# Recognition of TsaE by a designed minibinder

The target is tRNA threonylcarbamoyladenosine biosynthesis protein TsaE from a Chlamydiota bacterium.

Target sequence: MQLRAKSLEETAELARLIAKKLKTTPCLLLRGGLGAGKTAFSKFIVHHLLGLEPDEVLSPTYSYVHLYQDKIAHFDLYRLTNLDQIEELGLKELLADPFLIKIIEWPDIALSLLPLNRIEITIDTLDSTDRLFLIQEATKASKGCDIDEKN

Starting binder sequence: SLLDRLRRLLDSSEGKAKPITFTVRVRNKNGGTYTLVFRRLRRGKQLYVYAITPNSVEITGIDSDEELEAVIAEVVSDEDQAAVLARVRAALQ

The predicted pose of the binder on its target:
Amino acid sequence: MQLRAKSLEETAELARLIAKKLKTTPCLLLRGGLGAGKTAFSKFIVHHLLGLEPDEVLSPTYSYVHLYQDKIAHFDLYRLTNLDQIEELGLKELLADPFLIKIIEWPDIALSLLPLNRIEITIDTLDSTDRLFLIQEATKASKGCDIDEKN
Amino acid sequence: SLLDRLRRLLDSSEGKAKPITFTVRVRNKNGGTYTLVFRRLRRGKQLYVYAITPNSVEITGIDSDEELEAVIAEVVSDEDQAAVLARVRAALQ
Repeated sequence: MQLRAKSLEETAELARLIAKKLKTTPCLLLRGGLGAGKTAFSKFIVHHLLGLEPDEVLSPTYSYVHLYQDKIAHFDLYRLTNLDQIEELGLKELLADPFLIKIIEWPDIALSLLPLNRIEITIDTLDSTDRLFLIQEATKASKGCDIDEKN
Repeated sequence: SLLDRLRRLLDSSEGKAKPITFTVRVRNKNGGTYTLVFRRLRRGKQLYVYAITPNSVEITGIDSDEELEAVIAEVVSDEDQAAVLARVRAALQ
């Protein structure tokens, strides 16, 4: 499914809808180039799920992981180069936890550790204000079918 | 709980060598108070920082002295930055 957002307000509304889906499918993978809006989209989702402004001690550009209230984990794996770092930090258990909502930017290094039942979104920049969201989600109507068959 | 999950994160580090850990409570630029945990999980390889509040845990890695300075400059009140930086360097060198 493809959706176009023409403003931050439309992006925030889409994030609200995705936040609802995450309550039943608690894994979101975000792809897109630098500056495509992955972090802003992630923050909108966290805001809708928590309903409060969370503490932010480290800037998003430094954080690998931000764990909110034992409920939501926002990962940015851009700076991680291998699975050893994920294991050193104990992140493998977080990524596997079915009771934790996971929002994962730059997910490809960790794909082997992620649940197959997930939502995948690719954000493309169309121009300075417009974003295209390609949304793919696993449906459990088909055995063994999920996002991996889209290729 | 968040505290139990944090304990599991810190305990899940593998290896026989004990990590070097330094914990400091700091005031931020907004007047809030945070706990910073600095850990070296492997001998001289990687420094990690855990920033802990009652409601959240943030984790990153520090690859250089410049990044250490930048993190402390961002999260510690201006008046405390030099003292905290000196303490961290002494504990982790």

All structures and binding effects described here are computed rather than measured.

## The binder's strands and first helix

If the binder undergoes Y48R + S56L, its complex is predicted to form less readily than that of the starting design, which remains the baseline. In the binder's third strand, Tyr48 rests against target Tyr64 and Leu89 and hydrogen-bonds to Glu88. Arginine makes a salt bridge to Glu88 but gives up Tyr64. In the fourth strand, binder Leu56 gains contact with target His66 and Tyr68. Neither replacement can be blamed alone.

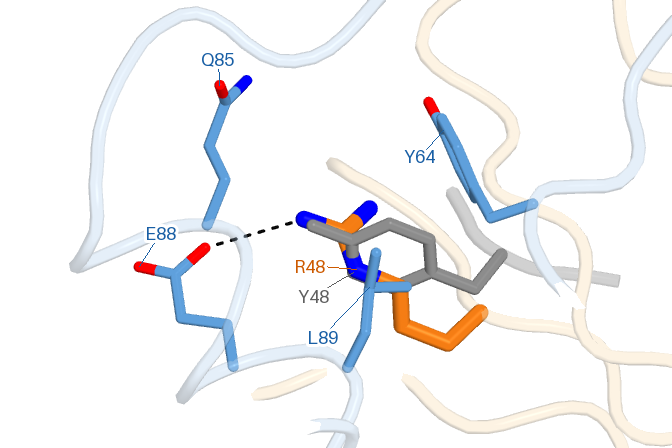
Y48R beside target Tyr64, Gln85, Glu88 and Leu89, with the old side chain gray, the new one orange and target residues blue. Only one of the repeated predictions is pictured each time, with dashes for its possible hydrogen bonds; some don't hold up in repeat predictions, and the text doesn't count them.

With L9V + I59V, modelled binding drops. Leu9, in the binder's first helix, touches target Gly90 and Leu94, whereas valine here reaches only Gly90. Binder residue 59 keeps its backbone hydrogen bonds to target Tyr64 and Val65, part of a strand pairing that joins the proteins. Both replacements remove a carbon, so thinner nonpolar packing is a plausible cause.

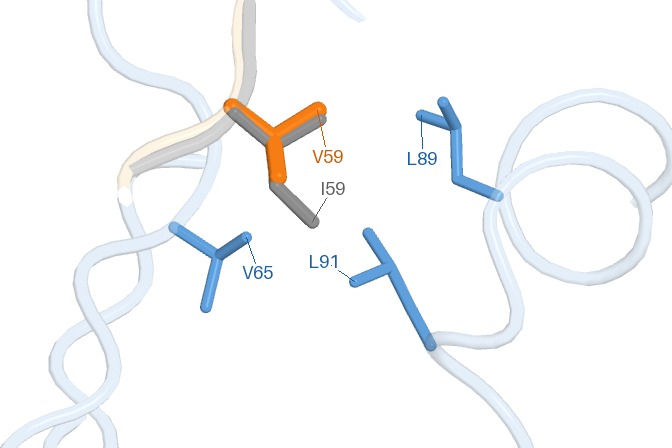
I59V beside target Val65, Leu89 and Leu91.

The expectation is that R5P + L41R + I59V greatly weakens binding. Binder Arg5 lies across target Leu67 and Leu94 and forms salt bridges with Asp70 and Asp97. Proline loses those bridges and, lacking an amide hydrogen, may disturb the first helix. Binder Arg41 adds a salt bridge to target Glu88 and binder Val59 keeps the strand pairing, leaving proline the likeliest culprit.

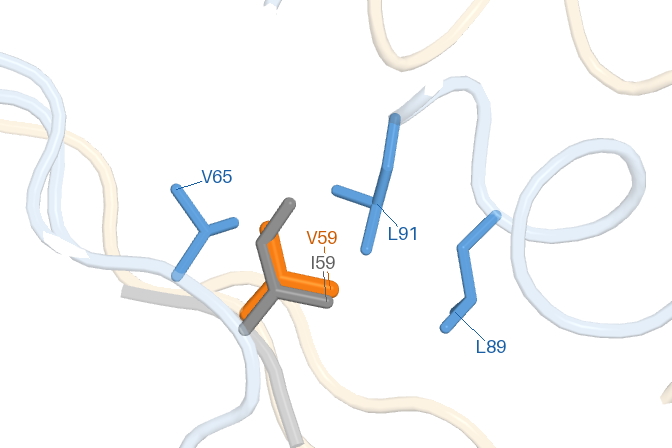
The I59V replacement in this mutant, with target Val65, Leu89 and Leu91.

If the binder takes on L9Y + N55T + I59L, the complex is expected to form less readily. Binder Tyr9 hydrogen-bonds to the backbone of target Glu87 but leaves Leu94. Binder Thr55 preserves a backbone bond to target Gln69, and binder Leu59 extends its contacts to target Tyr64, Leu89 and Leu91. These gains may be outweighed at binder Arg5, which loses its hold on target Leu67, Asp70 and Leu94.

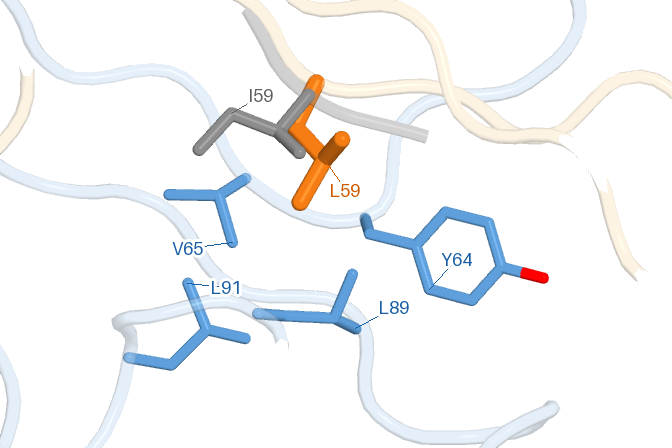
I59L among target Tyr64, Val65, Leu89 and Leu91.

With R42W + E58F, computed binding falls. Binder Glu58 hydrogen-bonds to the backbone of target Val57 and Leu58. Phenylalanine cannot do so, and lies instead against target Pro60 and His66, while binder Ala51 also parts from target Val57 and Leu58. Binder Trp42 adds contact with target Asp84, which seemingly fails to offset a looser fit around the target loop.

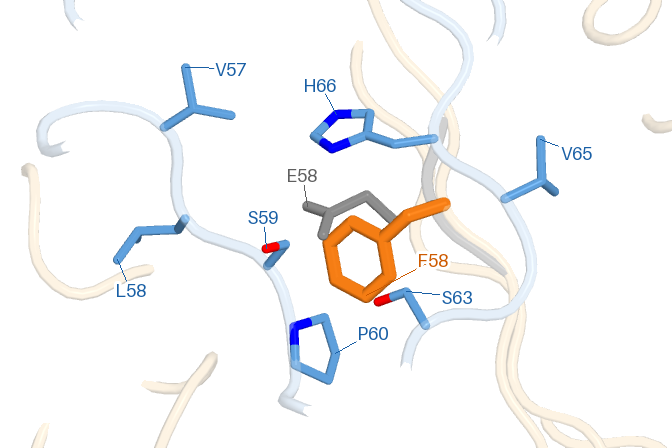
E58F near target Val57, Leu58, Pro60 and His66.

The prediction is that L9F + D63E weakens binding. Binder Glu63 retains the aspartate's salt bridge to target Arg79. Binder Phe9 turns from target Leu94 toward Glu88 and Leu89, and binder Arg5 again loses target Leu67 and Leu94. The resemblance to the tyrosine mutant suggests that a ring at position 9 unsettles the helix's fit.

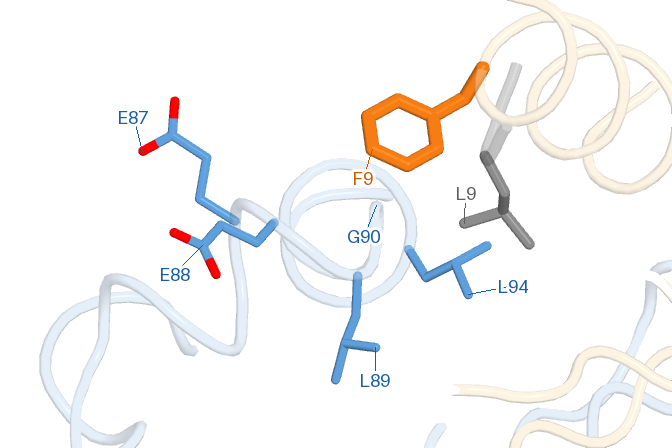
L9F with target Glu88, Leu89, Gly90 and Leu94.

## The binder's second helix and adjoining strand

If the binder undergoes L2F + E67D + A70E, the complex is predicted to form about as readily, and the baseline stands. Binder Phe2 keeps target Leu67 and adds Gln69. In the binder's second helix, the shorter Asp67 loses the salt bridge to target Arg79, and Glu70 finds no lasting partner. That bridge appears dispensable, unless gains elsewhere mask its loss.

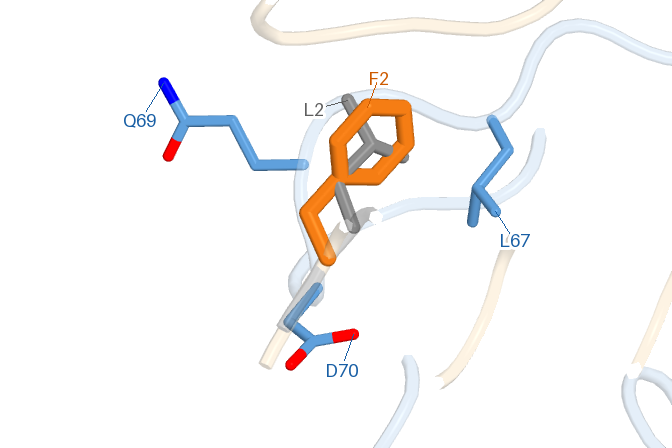
L2F beside target Leu67, Gln69 and Asp70.

With R42Q + E67P, modelled binding drops sharply. Binder Gln42 loses the arginine's contact with target Glu88, and binder Pro67 loses the bridge to target Arg79. Since the preceding mutant tolerates losing that bridge, a proline-distorted helix or the change at position 42 is a better explanation.

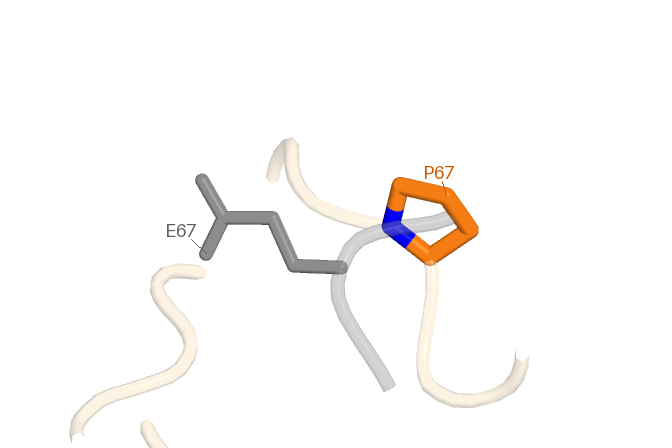
E67P, with the old binder laid onto the new pose and no target residue near enough to draw.

The expectation is that S12N + E58K + I59Q severely weakens binding. No reliable arrangement of the complex emerges, so the new contacts are unknown. In the baseline, binder Ser12 only grazes the target, while binder Glu58 and Ile59 belong to the pairing strand. Reversing a charge there and making its nonpolar neighbour polar could undermine the interface.

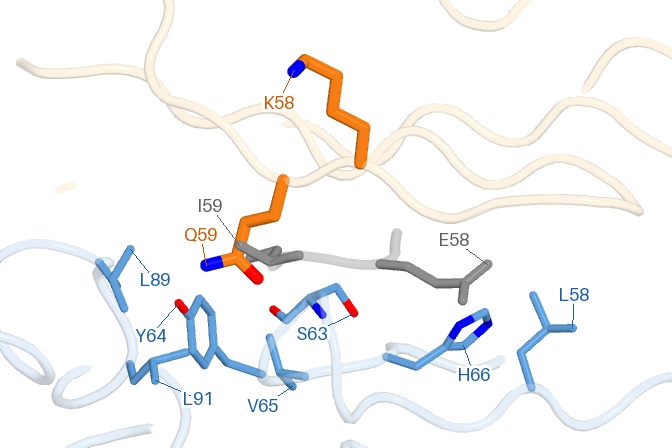
I59Q and E58K with target Leu58, Tyr64, Val65, His66, Leu89 and Leu91.

If the binder takes on T60G + V71L, the complex is predicted to form more readily. Binder Thr60 touches target Leu58 and hydrogen-bonds to Tyr62 and Arg79. Glycine surrenders those bonds, but neighbouring Gly61 exchanges its bond to target Arg79 for a backbone-to-backbone bond with Tyr62. In the second helix, binder Leu71 reaches target Tyr62, where valine only brushes target Leu58. Longer strand pairing and fuller packing may both contribute. This mutant becomes the baseline.

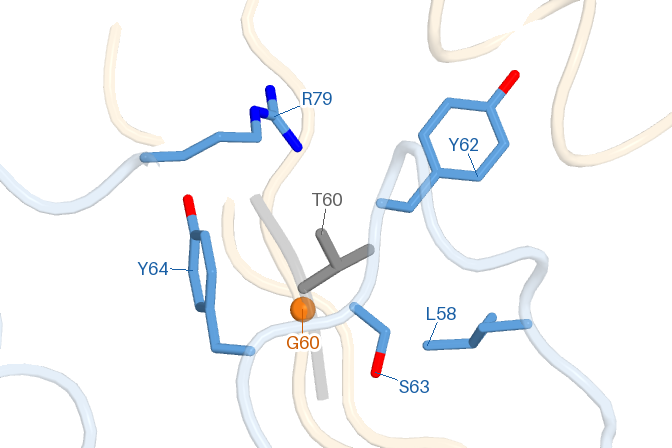
T60G near target Leu58, Tyr62, Ser63, Tyr64 and Arg79.

## The target's strand and neighbouring acidic surface

With R5P + N30A + Y48R, computed binding falls steeply. Binder Pro5 loses the arginine's whole network, which in this baseline includes target Glu93 alongside Asp70 and Asp97. Binder Arg48 scarcely meets the target, and position 30 has no lasting contact before or after. The binder shifts, and its salt bridges to target Arg79 break. Proline is again suspect, though its effect is not isolated.

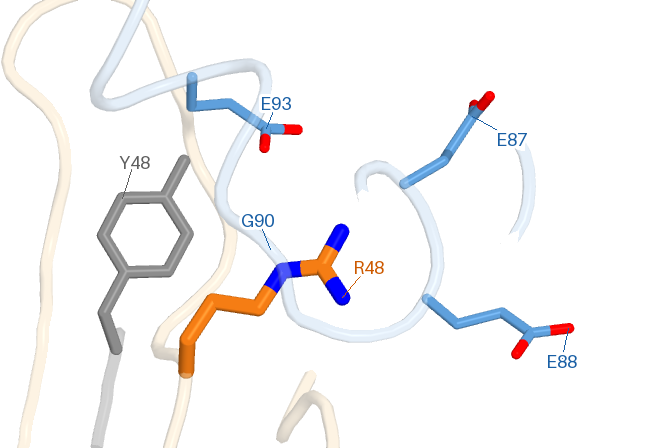
Y48R near target Glu87, Glu88, Gly90 and Glu93, with the old binder laid onto the new pose.

The prediction is that Q46E + V57L + E58T strengthens binding. In a binder loop, Gln46 has no stable partner, whereas glutamate hydrogen-bonds to target Tyr64 and Gln85. Binder Leu57 keeps the valine's backbone bond and contact with target Leu67. Binder Thr58, a residue well suited to strands, trades the glutamate's bonds to the target loop for one to His66 while still touching target Leu58. Elsewhere, binder Arg42 forms a salt bridge with target Glu88 and binder Ile59 reaches target Leu91, although the bridges to target Arg79 disappear. The credit cannot be divided, and all three replacements enter the baseline.

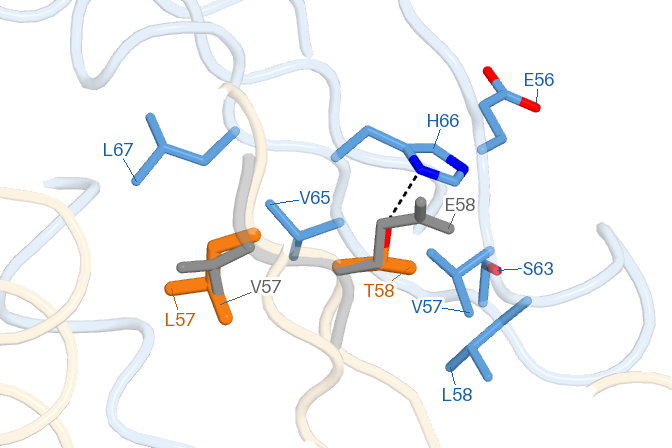
E58T and V57L beside target Val57, Leu58, Val65, His66 and Leu67.

If the binder undergoes R5P + L9V + I59V, the complex is expected to form far less readily. Binder Pro5 holds nothing on the target, binder Val9 withdraws from target Glu93 and Leu94, and binder Val59 no longer reaches target Leu91. Much of the first helix's grip seems to go, and renewed bonds to target Arg79 do not compensate.

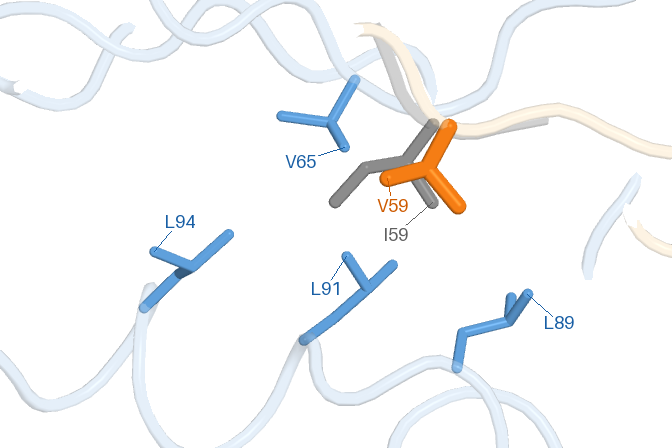
I59V with target Val65, Leu89, Leu91 and Leu94.

With L6A + L9V, modelled binding holds about steady, and the baseline is kept. Binder position 6 has no lasting target contact as either residue. Here binder Val9 retains the leucine's contacts with target Gly90, Glu93 and Leu94, and binder Ser12 gains a hydrogen bond to the backbone of target Gly90. Valine can evidently fit, which casts suspicion on its companion replacements in earlier mutants.

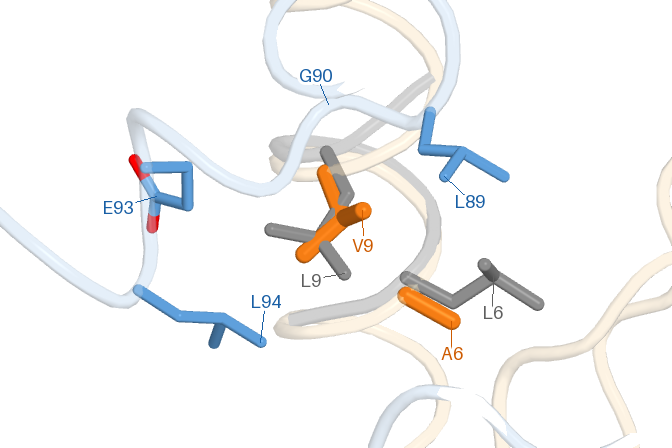
L9V and L6A near target Leu89, Gly90, Glu93 and Leu94.

The expectation is that D4T + L41R + Y48R leaves binding essentially unchanged, so none is carried forward. Binder position 4 stays out of contact. Binder Arg41 and Arg48 both form salt bridges with target Glu88, while binder Arg42 loses its own, suggesting that the arginines merely compete for one carboxylate. Arg48 also keeps target Leu89. Tyr48 no longer leans on target Tyr64 in this baseline, which may explain why this mutant fares better than the first.

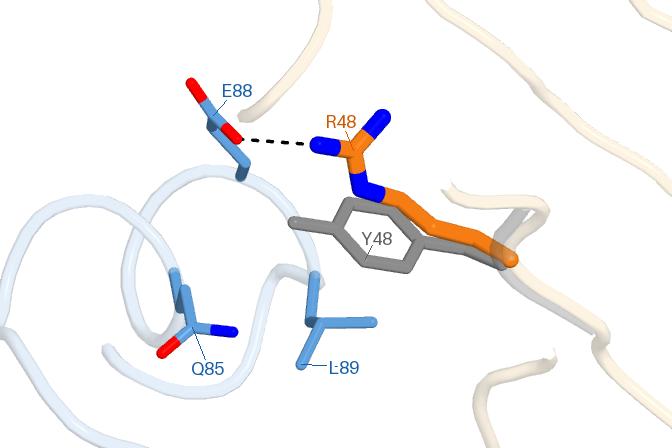
Y48R beside target Gln85, Glu88 and Leu89.

## The binder's third and fourth strands

If the binder takes on Y50H + I59V + I62V, the complex is predicted to form less readily. Binder Tyr50 hydrogen-bonds to the backbone of target Leu89, a bond that histidine fails to keep. Binder Val59 maintains the strand pairing but exchanges target Leu91 for Leu89, and binder Val62 still touches target Tyr62. Smaller side chains may fill the space around these leucines less well.

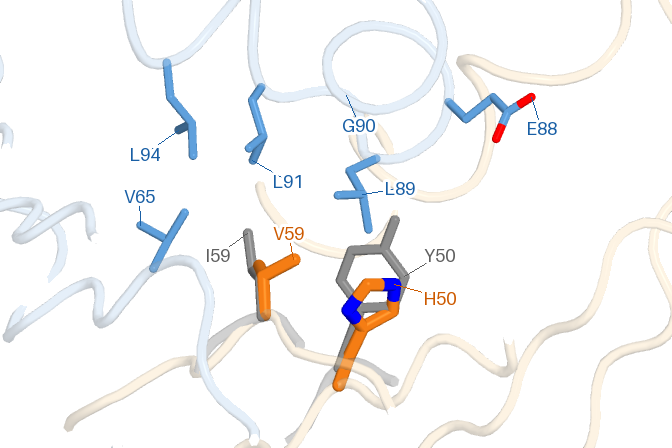
I59V and Y50H among target Val65, Glu88, Leu89, Leu91 and Leu94.

With L9G + G60N + E67G, computed binding drops sharply. Binder Gly9 loses target Gly90, Glu93 and Leu94, and binder Arg5 sheds part of its network. Binder Asn60 gains contact with target Leu58 and a hydrogen bond to Ser63, while binder position 67 has little contact to lose. Lost packing and a flexible glycine in each helix probably outweigh anything the asparagine offers.

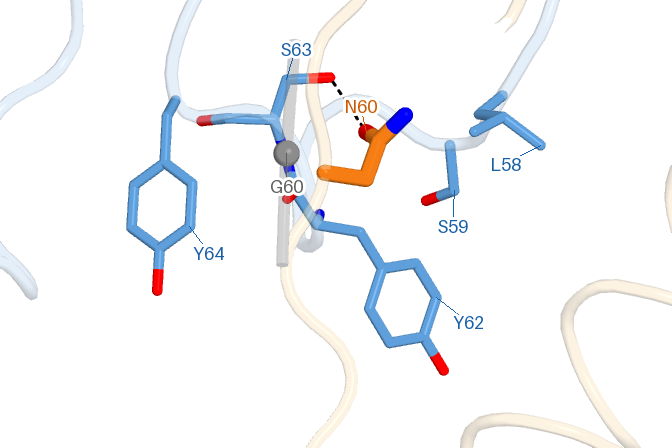
G60N near target Leu58, Ser59, Tyr62, Ser63 and Tyr64.

The prediction is that Y50F + S56L leaves binding about the same, and neither is adopted. Binder Phe50 lacks the hydroxyl to bond with the backbone of target Leu89. Binder Leu56 spreads over target Asp55, Glu56, Val57, His66 and Tyr68, a surface that serine hardly touches. The loss and gain may cancel, or both may matter little.

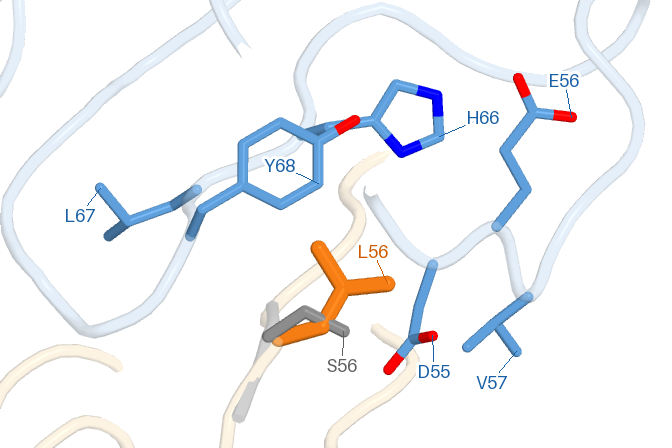
S56L beside target Asp55, Glu56, Val57, His66 and Tyr68.

## The interface as a whole

The best design carries Q46E + V57L + E58T + T60G + V71L. It is predicted to bind better than the starting design, and its interface is modelled with confidence.

Final binder sequence: SLLDRLRRLLDSSEGKAKPITFTVRVRNKNGGTYTLVFRRLRRGKELYVYAITPNSLTIGGIDSDEELEALIAEVVSDEDQAAVLARVRAALQ

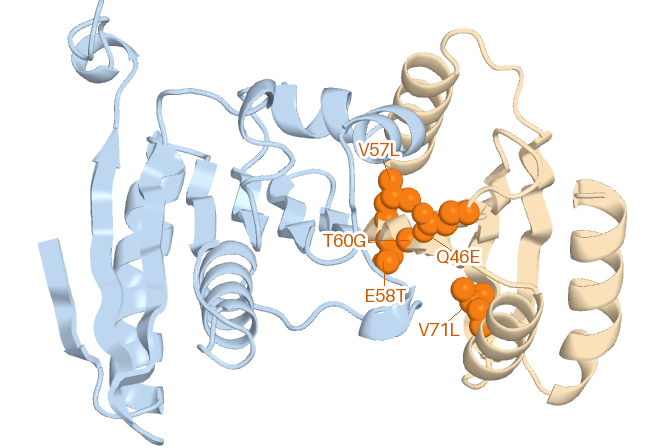
The whole final complex, with the target pale blue, the binder pale orange and side chains that differ from the start as orange spheres.

Because every mutant combines replacements, preferences at single positions are inferences. The predictions favor a binder strand whose backbone pairs with the target from Tyr62 to Gln69. Along it, they favor leucine at 57 against target Leu67, threonine at 58 bonded to target His66, isoleucine at 59 against target Val65 and Leu91, and glycine at 60. Every mutant that replaces binder Ile59 fares worse, even with valine or leucine.

Beside the strand, the predictions favor binder Arg5 among target Asp70, Glu93 and Asp97, and an aliphatic residue at binder position 9 against target Gly90 and Leu94. They also favor a hydrogen-bond acceptor such as glutamate at 46 for target Tyr64 and Gln85, and leucine at 71 for target Tyr62. Salt bridges to target Arg79 appear optional, and extra arginines around target Glu88 bring no evident gain. The predictions argue against aromatic rings at binder position 9, phenylalanine or lysine at 58, and above all proline or glycine where the binder's helices face the target.